# Reshaping a minibinder against a Bacteroidota nucleotidyltransferase domain-containing protein

The starting design is a 93-residue helical minibinder: NKLERKLRRLYNRMARKFLRRLLSKGKKPTKKIRKLLDENADKVVEEIKKSGDPEFEEDVEEDEDDPDSPLYDAVKNLGPPYLDPVFRLLKQQ

Its target is a nucleotidyltransferase domain-containing protein from a Bacteroidota bacterium, possibly just one domain of it: MVQQSQIDEIVRILAAECRPEKIILFGSHASGHANEDSDLDLAIVKQTDLPRFKRGREIRRALRSGGRRWAFPMDILVFTPDEMADLSGDPYSLVHEILATGKILYESEQPVRLAAQS

A model of the two together, with the target as the first chain:
Amino acid sequence: MVQQSQIDEIVRILAAECRPEKIILFGSHASGHANEDSDLDLAIVKQTDLPRFKRGREIRRALRSGGRRWAFPMDILVFTPDEMADLSGDPYSLVHEILATGKILYESEQPVRLAAQS
Amino acid sequence: NKLERKLRRLYNRMARKFLRRLLSKGKKPTKKIRKLLDENADKVVEEIKKSGDPEFEEDVEEDEDDPDSPLYDAVKNLGPPYLDPVFRLLKQQ
């Protein structure tokens, strides 16, 4: 069974090393129906020029840094902000389901604070 | 070939895991849905093979049961958008 402290640690690692826009928990752990065999399902929102099939490499490296091994399977999906916006309008898309039922575990500060001129 | 068989096996594993989470317990995909999944597997395999990425070469050692394997990770990130038409069919049942 995945513990909340393990989820918190994963979020801390990814926020520090991958600097995503958002990390969203979805699936059975988000709905409260997780069991011992449930995957940890995370959607990562991150600006990138990489094609979808290459986006997981940096995530895997961050989670395995320092020789870490996680005792549970993880499904980690990476979407760009544009992909999230485009697909969120389709009620049949996985992205729409993730946004409708998921829980935001991490959200960066507004990335366009250049106009903040502060 | 050997890489293609690995990729299809991994895609089928990924798709089944997602479908189990999105279906009511005990519900099985119909023949129409299974055919669509096979067609999607072809597309995923083709995209990975076209990439020419050395991480996906046939002779690279790969633990297919490792959820963090580079091949499985690539399939997990590429495959889910191909599932959107499957979700549409499932919600119409």

All structures and binding outcomes here are predictions, with no measurements behind them.

The binder's fourth helix runs from the target's basic helix, around Phe53 and Arg60, past its Met74 to Phe79 strand, to its Tyr92 and Leu94. The binder's first helix reaches the target's Asp39 and Asp41. Each round is compared with the baseline, the best design so far. Residues are the binder's unless marked as the target's.

## Round 1: serine 51 to arginine, aspartate 53 to threonine, phenylalanine 87 to valine

These swaps are predicted to weaken binding. Arg51 in helix 2 still touches target Phe53, but uncharged Thr53, in a loop, loses the salt bridges to target Lys54 and Arg57. In helix 4, the smaller Val87 meets target Tyr92 instead of Leu94. Either loss could matter.

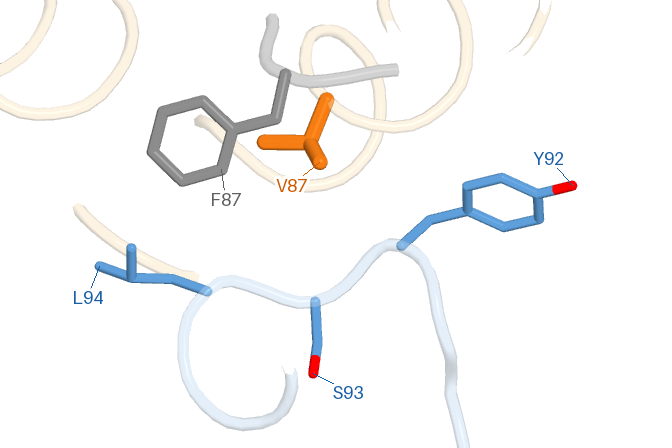
Phenylalanine 87 to valine near target Tyr92 and Leu94, with the old side chain gray, the new one orange and target residues blue. Here and below, any dashes link polar atoms that lie close in one sampled model; the description keeps to bonds found in a majority of the models.

## Round 2: aspartate 68 to lysine, alanine 74 to lysine, aspartate 84 to threonine

This set is expected to hurt, and leaves the binder without a reliable placement. Asp68 and Ala74 sit against target Arg60 and Phe53 in the baseline, so two lysines may be repelled by that basic helix. Asp84's hydrogen bond to the target's Leu94 backbone is also at stake.

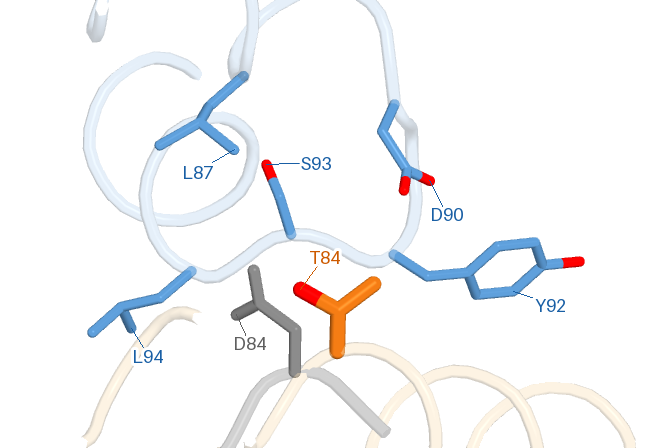
Aspartate 84 to threonine near target Ser93 and Leu94.

## Round 3: lysine 17 to phenylalanine, proline 70 to leucine, alanine 74 to methionine

The variant is predicted to bind more weakly, and its position is uncertain. Phenylalanine cannot make Lys17's salt bridge from helix 1 to target Asp39. In helix 4, Leu70 replaces a proline against target Arg60, while Met74 may crowd target Phe53.

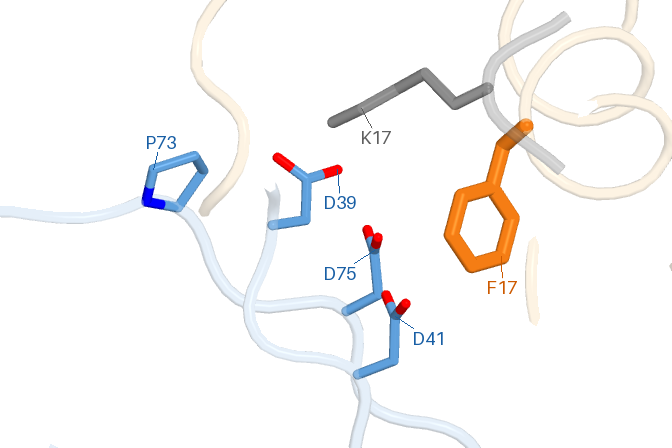
Lysine 17 to phenylalanine near target Asp39 and Asp41.

## Round 4: phenylalanine 18 to tyrosine, aspartate 84 to glutamate

Predicted binding is essentially unchanged, and the baseline stays. Tyr18 in helix 1 keeps target Leu94 but loses target Phe26 and Leu77. Glu84 gives up the backbone hydrogen bond and approaches the like-charged target Asp90. New contacts from Asp73 and Asn77 may compensate.

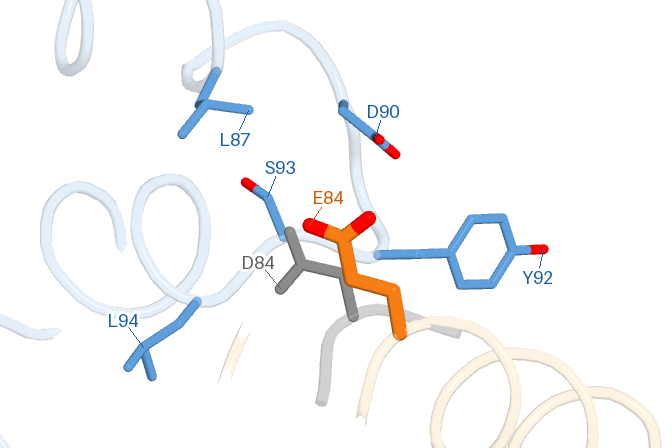
Aspartate 84 to glutamate near target Asp90, Ser93 and Leu94.

## Round 5: glutamate 55 to methionine, aspartate 73 to asparagine, aspartate 84 to glutamine

Removing these three acids is expected to reduce affinity. Met55 in helix 3 loses salt bridges to target Arg57 and Arg60, and Asn73 trades its predecessor's salt bridge to that Arg60 for a hydrogen bond. Gln84 loses the bond to target Leu94. Asp68 picks up a salt bridge, apparently too little to offset the lost charge pairing.

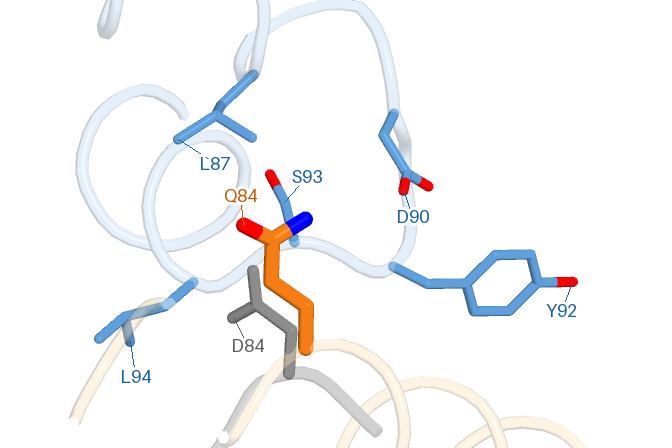
Aspartate 84 to glutamine near target Ser93 and Leu94.

## Round 6: phenylalanine 18 to lysine, alanine 74 to glycine

The pair is predicted to bind worse, with no dependable docking. Lys18 brings a charge to the target's hydrophobic Phe26, Leu77 and Leu94, a plausible cause. Gly74 also removes a methyl group from beside target Phe53.

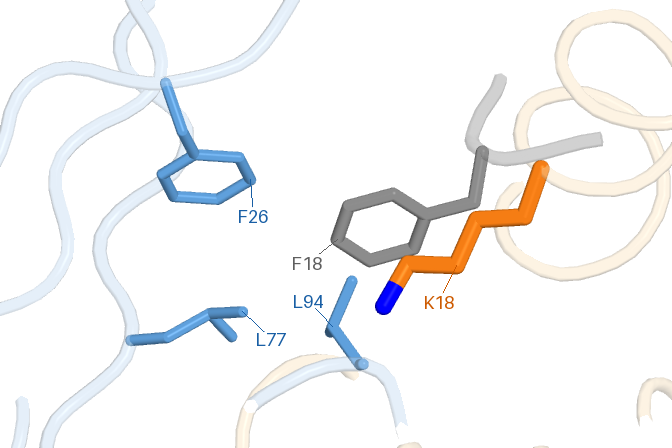
Phenylalanine 18 to lysine near target Phe26, Leu77 and Leu94.

## Round 7: leucine 22 to phenylalanine, glutamate 64 to aspartate, aspartate 68 to glutamate

These swaps are predicted to strengthen binding and become the baseline. Loop residue 68 exchanges a backbone hydrogen bond with target Arg60 for a salt bridge to target Arg64, perhaps through glutamate's longer reach. Phe22 in helix 1 only grazes target Glu97, and position 64 makes no lasting contact in either form.

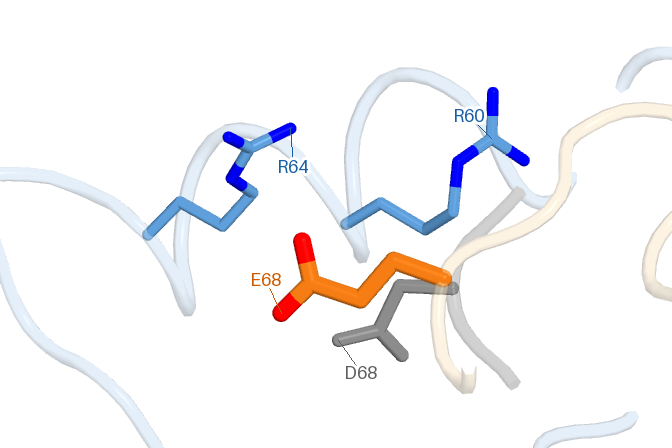
Aspartate 68 to glutamate near target Arg60 and Arg64.

## Round 8: aspartate 53 to tyrosine, phenylalanine 56 to methionine, alanine 74 to phenylalanine

A large drop in affinity is expected, and no clear binding arrangement emerges. Tyr53 cannot keep the salt bridge to target Arg57. Phe56 in helix 3 and Ala74 both rest on target Phe53, so replacing one ring and adding another may spoil that fit.

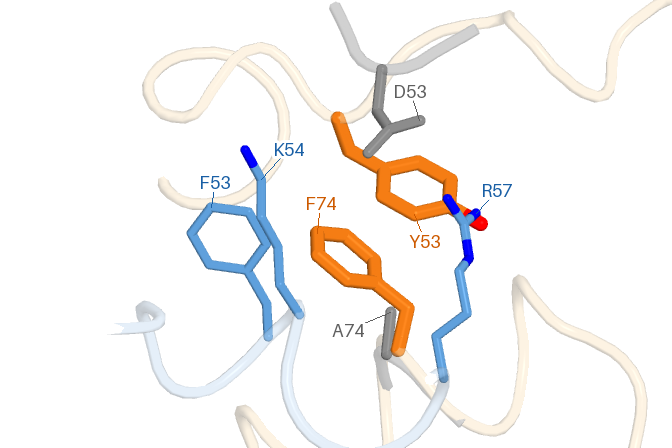
Alanine 74 to phenylalanine and aspartate 53 to tyrosine near target Phe53, Lys54 and Arg57.

## Round 9: arginine 88 to methionine, lysine 91 to leucine

Both swaps together are expected to hurt. At the end of helix 4, Met88 still touches target Tyr92 but loses the salt bridge to target Asp90. Leu91 lets go of the target's Tyr92 and Pro91 backbone. This loop seems to prefer long, basic partners.

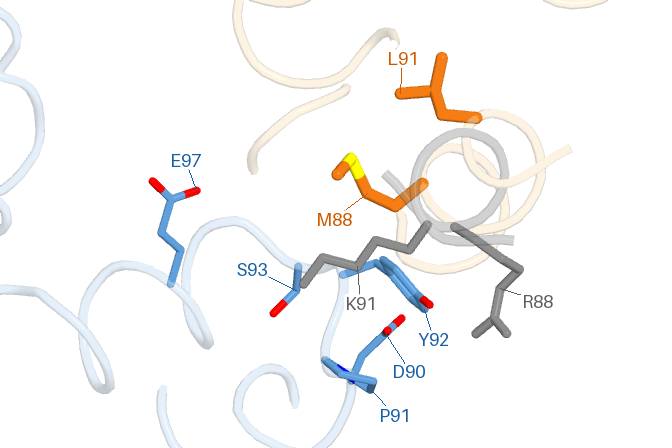
Arginine 88 to methionine and lysine 91 to leucine near target Asp90, Pro91 and Tyr92.

## Round 10: glutamate 47 to isoleucine, aspartate 73 to glutamine, alanine 74 to histidine

This design is predicted to bind far more weakly, and its placement is unresolved. Glu47 in helix 2 only brushes target Phe53. The likelier causes are Gln73, which cannot form a salt bridge with target Arg60, and the added bulk of His74.

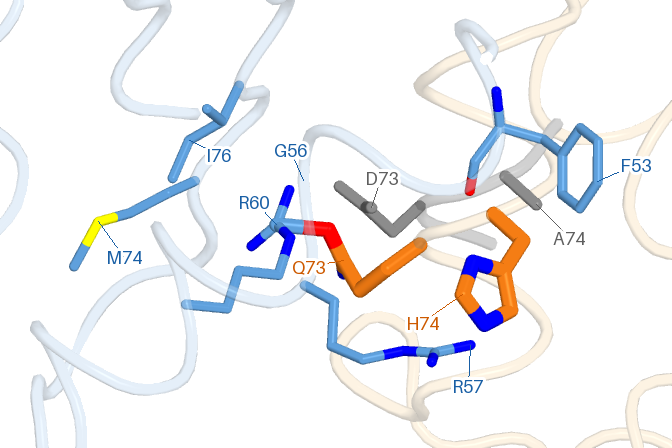
Aspartate 73 to glutamine and alanine 74 to histidine near target Phe53 and Arg60.

## Round 11: glutamate 47 to serine, asparagine 77 to arginine, arginine 88 to methionine

The combination is predicted to weaken binding sharply, leaving no trustworthy complex. Asn77 in helix 4 hydrogen-bonds to the backbone of target Ile76 and Val78, and arginine is probably too long to do so. Met88 again removes target Asp90's partner, while Ser47 alters a marginal contact.

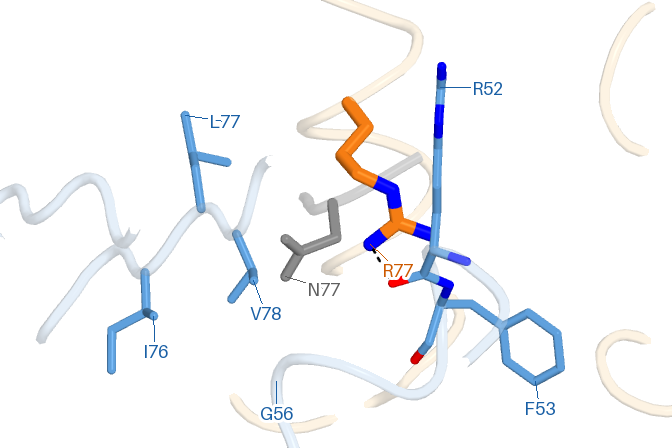
Asparagine 77 to arginine near target Ile76, Leu77 and Val78.

## Round 12: proline 67 to phenylalanine, alanine 74 to valine, asparagine 77 to phenylalanine

Predicted binding is much worse, and the binder finds no settled position. Phe77 has no amide to bond with the target strand. Val74 adds branching beside target Phe53, and Phe67 replaces a loop proline lying on target Pro73.

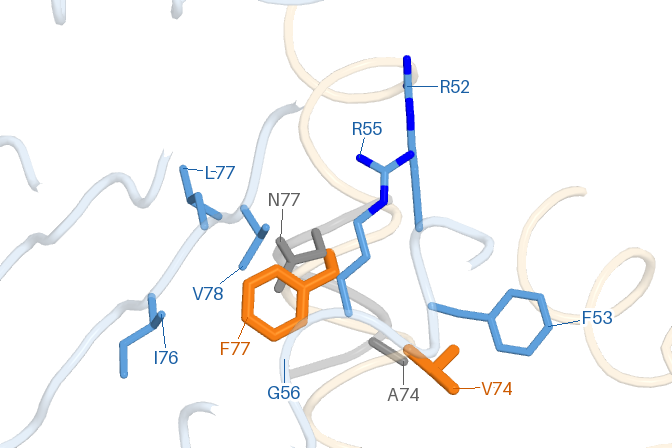
Asparagine 77 to phenylalanine and alanine 74 to valine near target Phe53, Ile76 and Val78.

## Round 13: lysine 76 to tyrosine, proline 81 to lysine

These helix 4 swaps are expected to enhance affinity and are carried forward. Tyr76 gives up a salt bridge to target Asp75 and a bond to the target's Met74 backbone, but lies across its Asp75, Ile76 and Leu77. Tyr72 now hydrogen-bonds to that aspartate, and Lys81 keeps the contact with target Arg52. Broader coverage of the strand may explain the gain.

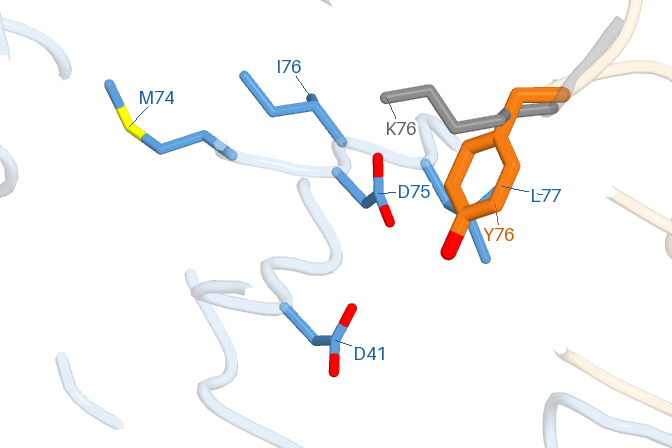
Lysine 76 to tyrosine near target Asp75, Ile76 and Leu77.

## Round 14: arginine 20 to lysine, proline 67 to glutamate, tyrosine 76 to lysine

This trio is predicted to bind worse. Lys76 regains its salt bridge to target Asp75, but the ring's packing and Tyr72's hydrogen bond disappear, consistent with tyrosine suiting the strand better. Glu67 also loses target Arg60 and Pro73. Position 20 has no steady contact either way.

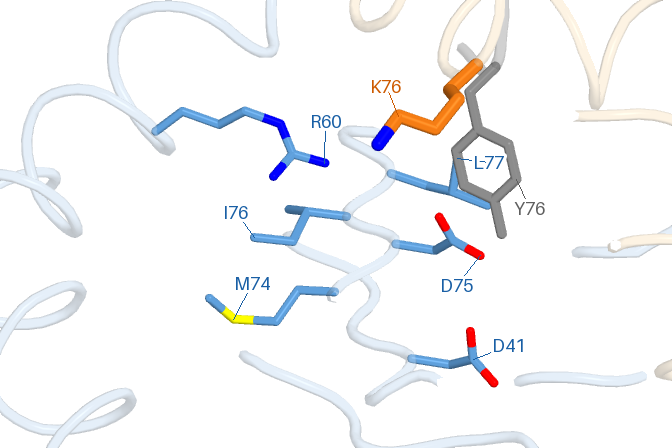
Tyrosine 76 to lysine near target Asp75, Ile76 and Leu77.

## Round 15: arginine 21 to lysine, proline 67 to threonine

The resulting design is predicted to bind more tightly and becomes the baseline. In helix 1, Arg21 only skims the target, whereas Lys21 takes over the salt bridge to target Asp41 from Lys17. Phe22 settles onto target Phe26 and Ile98. Thr67 makes only faint contact, so the gain plausibly comes from helix 1.

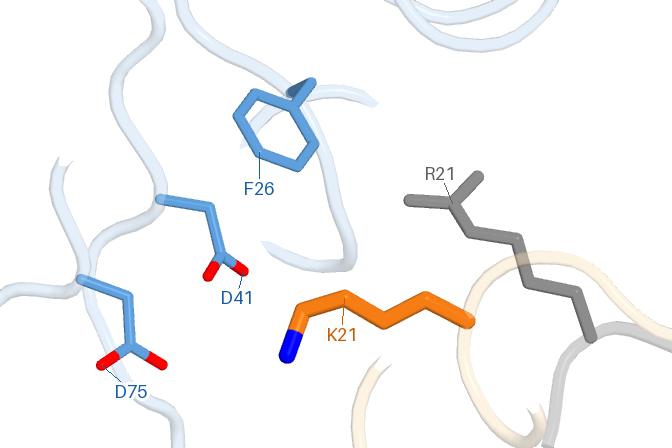
Arginine 21 to lysine near target Phe26, Asp41 and Asp75, with the old binder laid onto the new pose.

## Round 16: tyrosine 72 to arginine, asparagine 77 to valine, phenylalanine 87 to isoleucine

These helix 4 swaps are expected to reduce affinity greatly, and the docking becomes uncertain. Val77 cannot make asparagine's hydrogen bonds to the target strand. Tyr72's bond to target Asp75 and Phe87's ring on target Leu94 go too, so the blame cannot be divided.

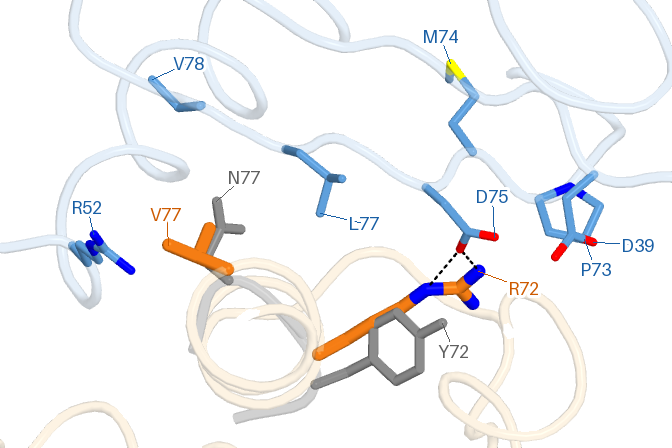
Asparagine 77 to valine and tyrosine 72 to arginine near target Asp75, Leu77 and Val78.

## Round 17: phenylalanine 18 to leucine, aspartate 42 to asparagine, alanine 74 to glycine

This set is expected to help and is kept. Leu18 and Gly74 touch the target more lightly than their predecessors, and position 42 in helix 2 has no steady contact. Meanwhile Ile48 reaches target Phe53, Lys21 meets target Phe26, and Thr67 bonds to the target's Met74 backbone. Smaller side chains may let the binder reseat, though the contacts do not settle this. Glycine's presence here points to Lys18 as round 6's likelier problem.

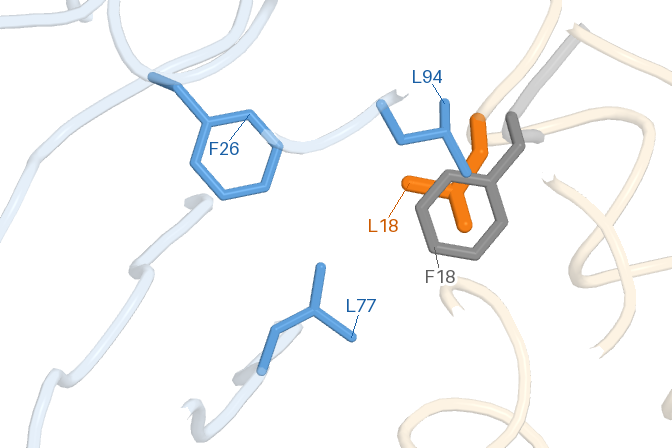
Phenylalanine 18 to leucine near target Phe26, Leu77 and Leu94.

## The final design and what the predictions favor

The best design combines rounds 7, 13, 15 and 17, and is predicted to bind far better than the start, with a confidently modelled interface: NKLERKLRRLYNRMARKLLRKFLSKGKKPTKKIRKLLDENANKVVEEIKKSGDPEFEEDVEEDDDDTESPLYDGVYNLGPKYLDPVFRLLKQQ

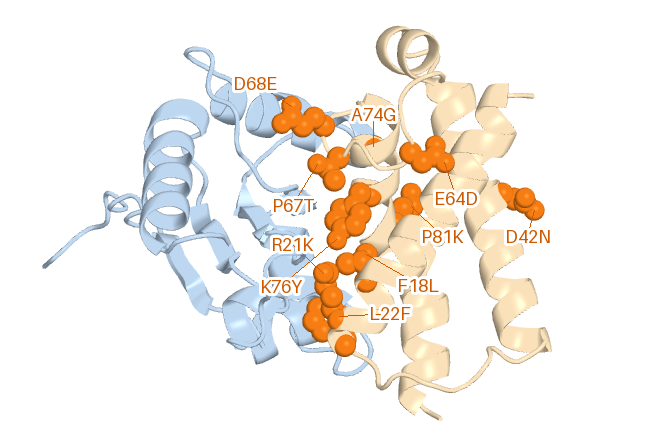
The final complex, with the target pale blue, the binder pale orange and side chains that differ from the start as orange spheres.

Because swaps come in groups, each preference is an inference. Along the target's central strand, the predictions favor Asn77 for backbone hydrogen bonds, flanked by Tyr72 and Tyr76. Around target Phe53, they favor packing from Ile48, Phe56 and Leu78, with only glycine or alanine at 74. The target's patch around Leu94 suits the rings of Phe22 and Phe87, with Asp84 bonding to its backbone.

Charges should complement the target. Asp53, Glu68 and Asp73 pair with its basic helix, while Lys17, Lys21, Arg88 and Lys91 pair with its Asp39, Asp41, Asp90 and Glu97, respectively. The predictions argue against enlarging position 74, replacing Asn77, putting lysine at 18, or stripping away these charge pairs.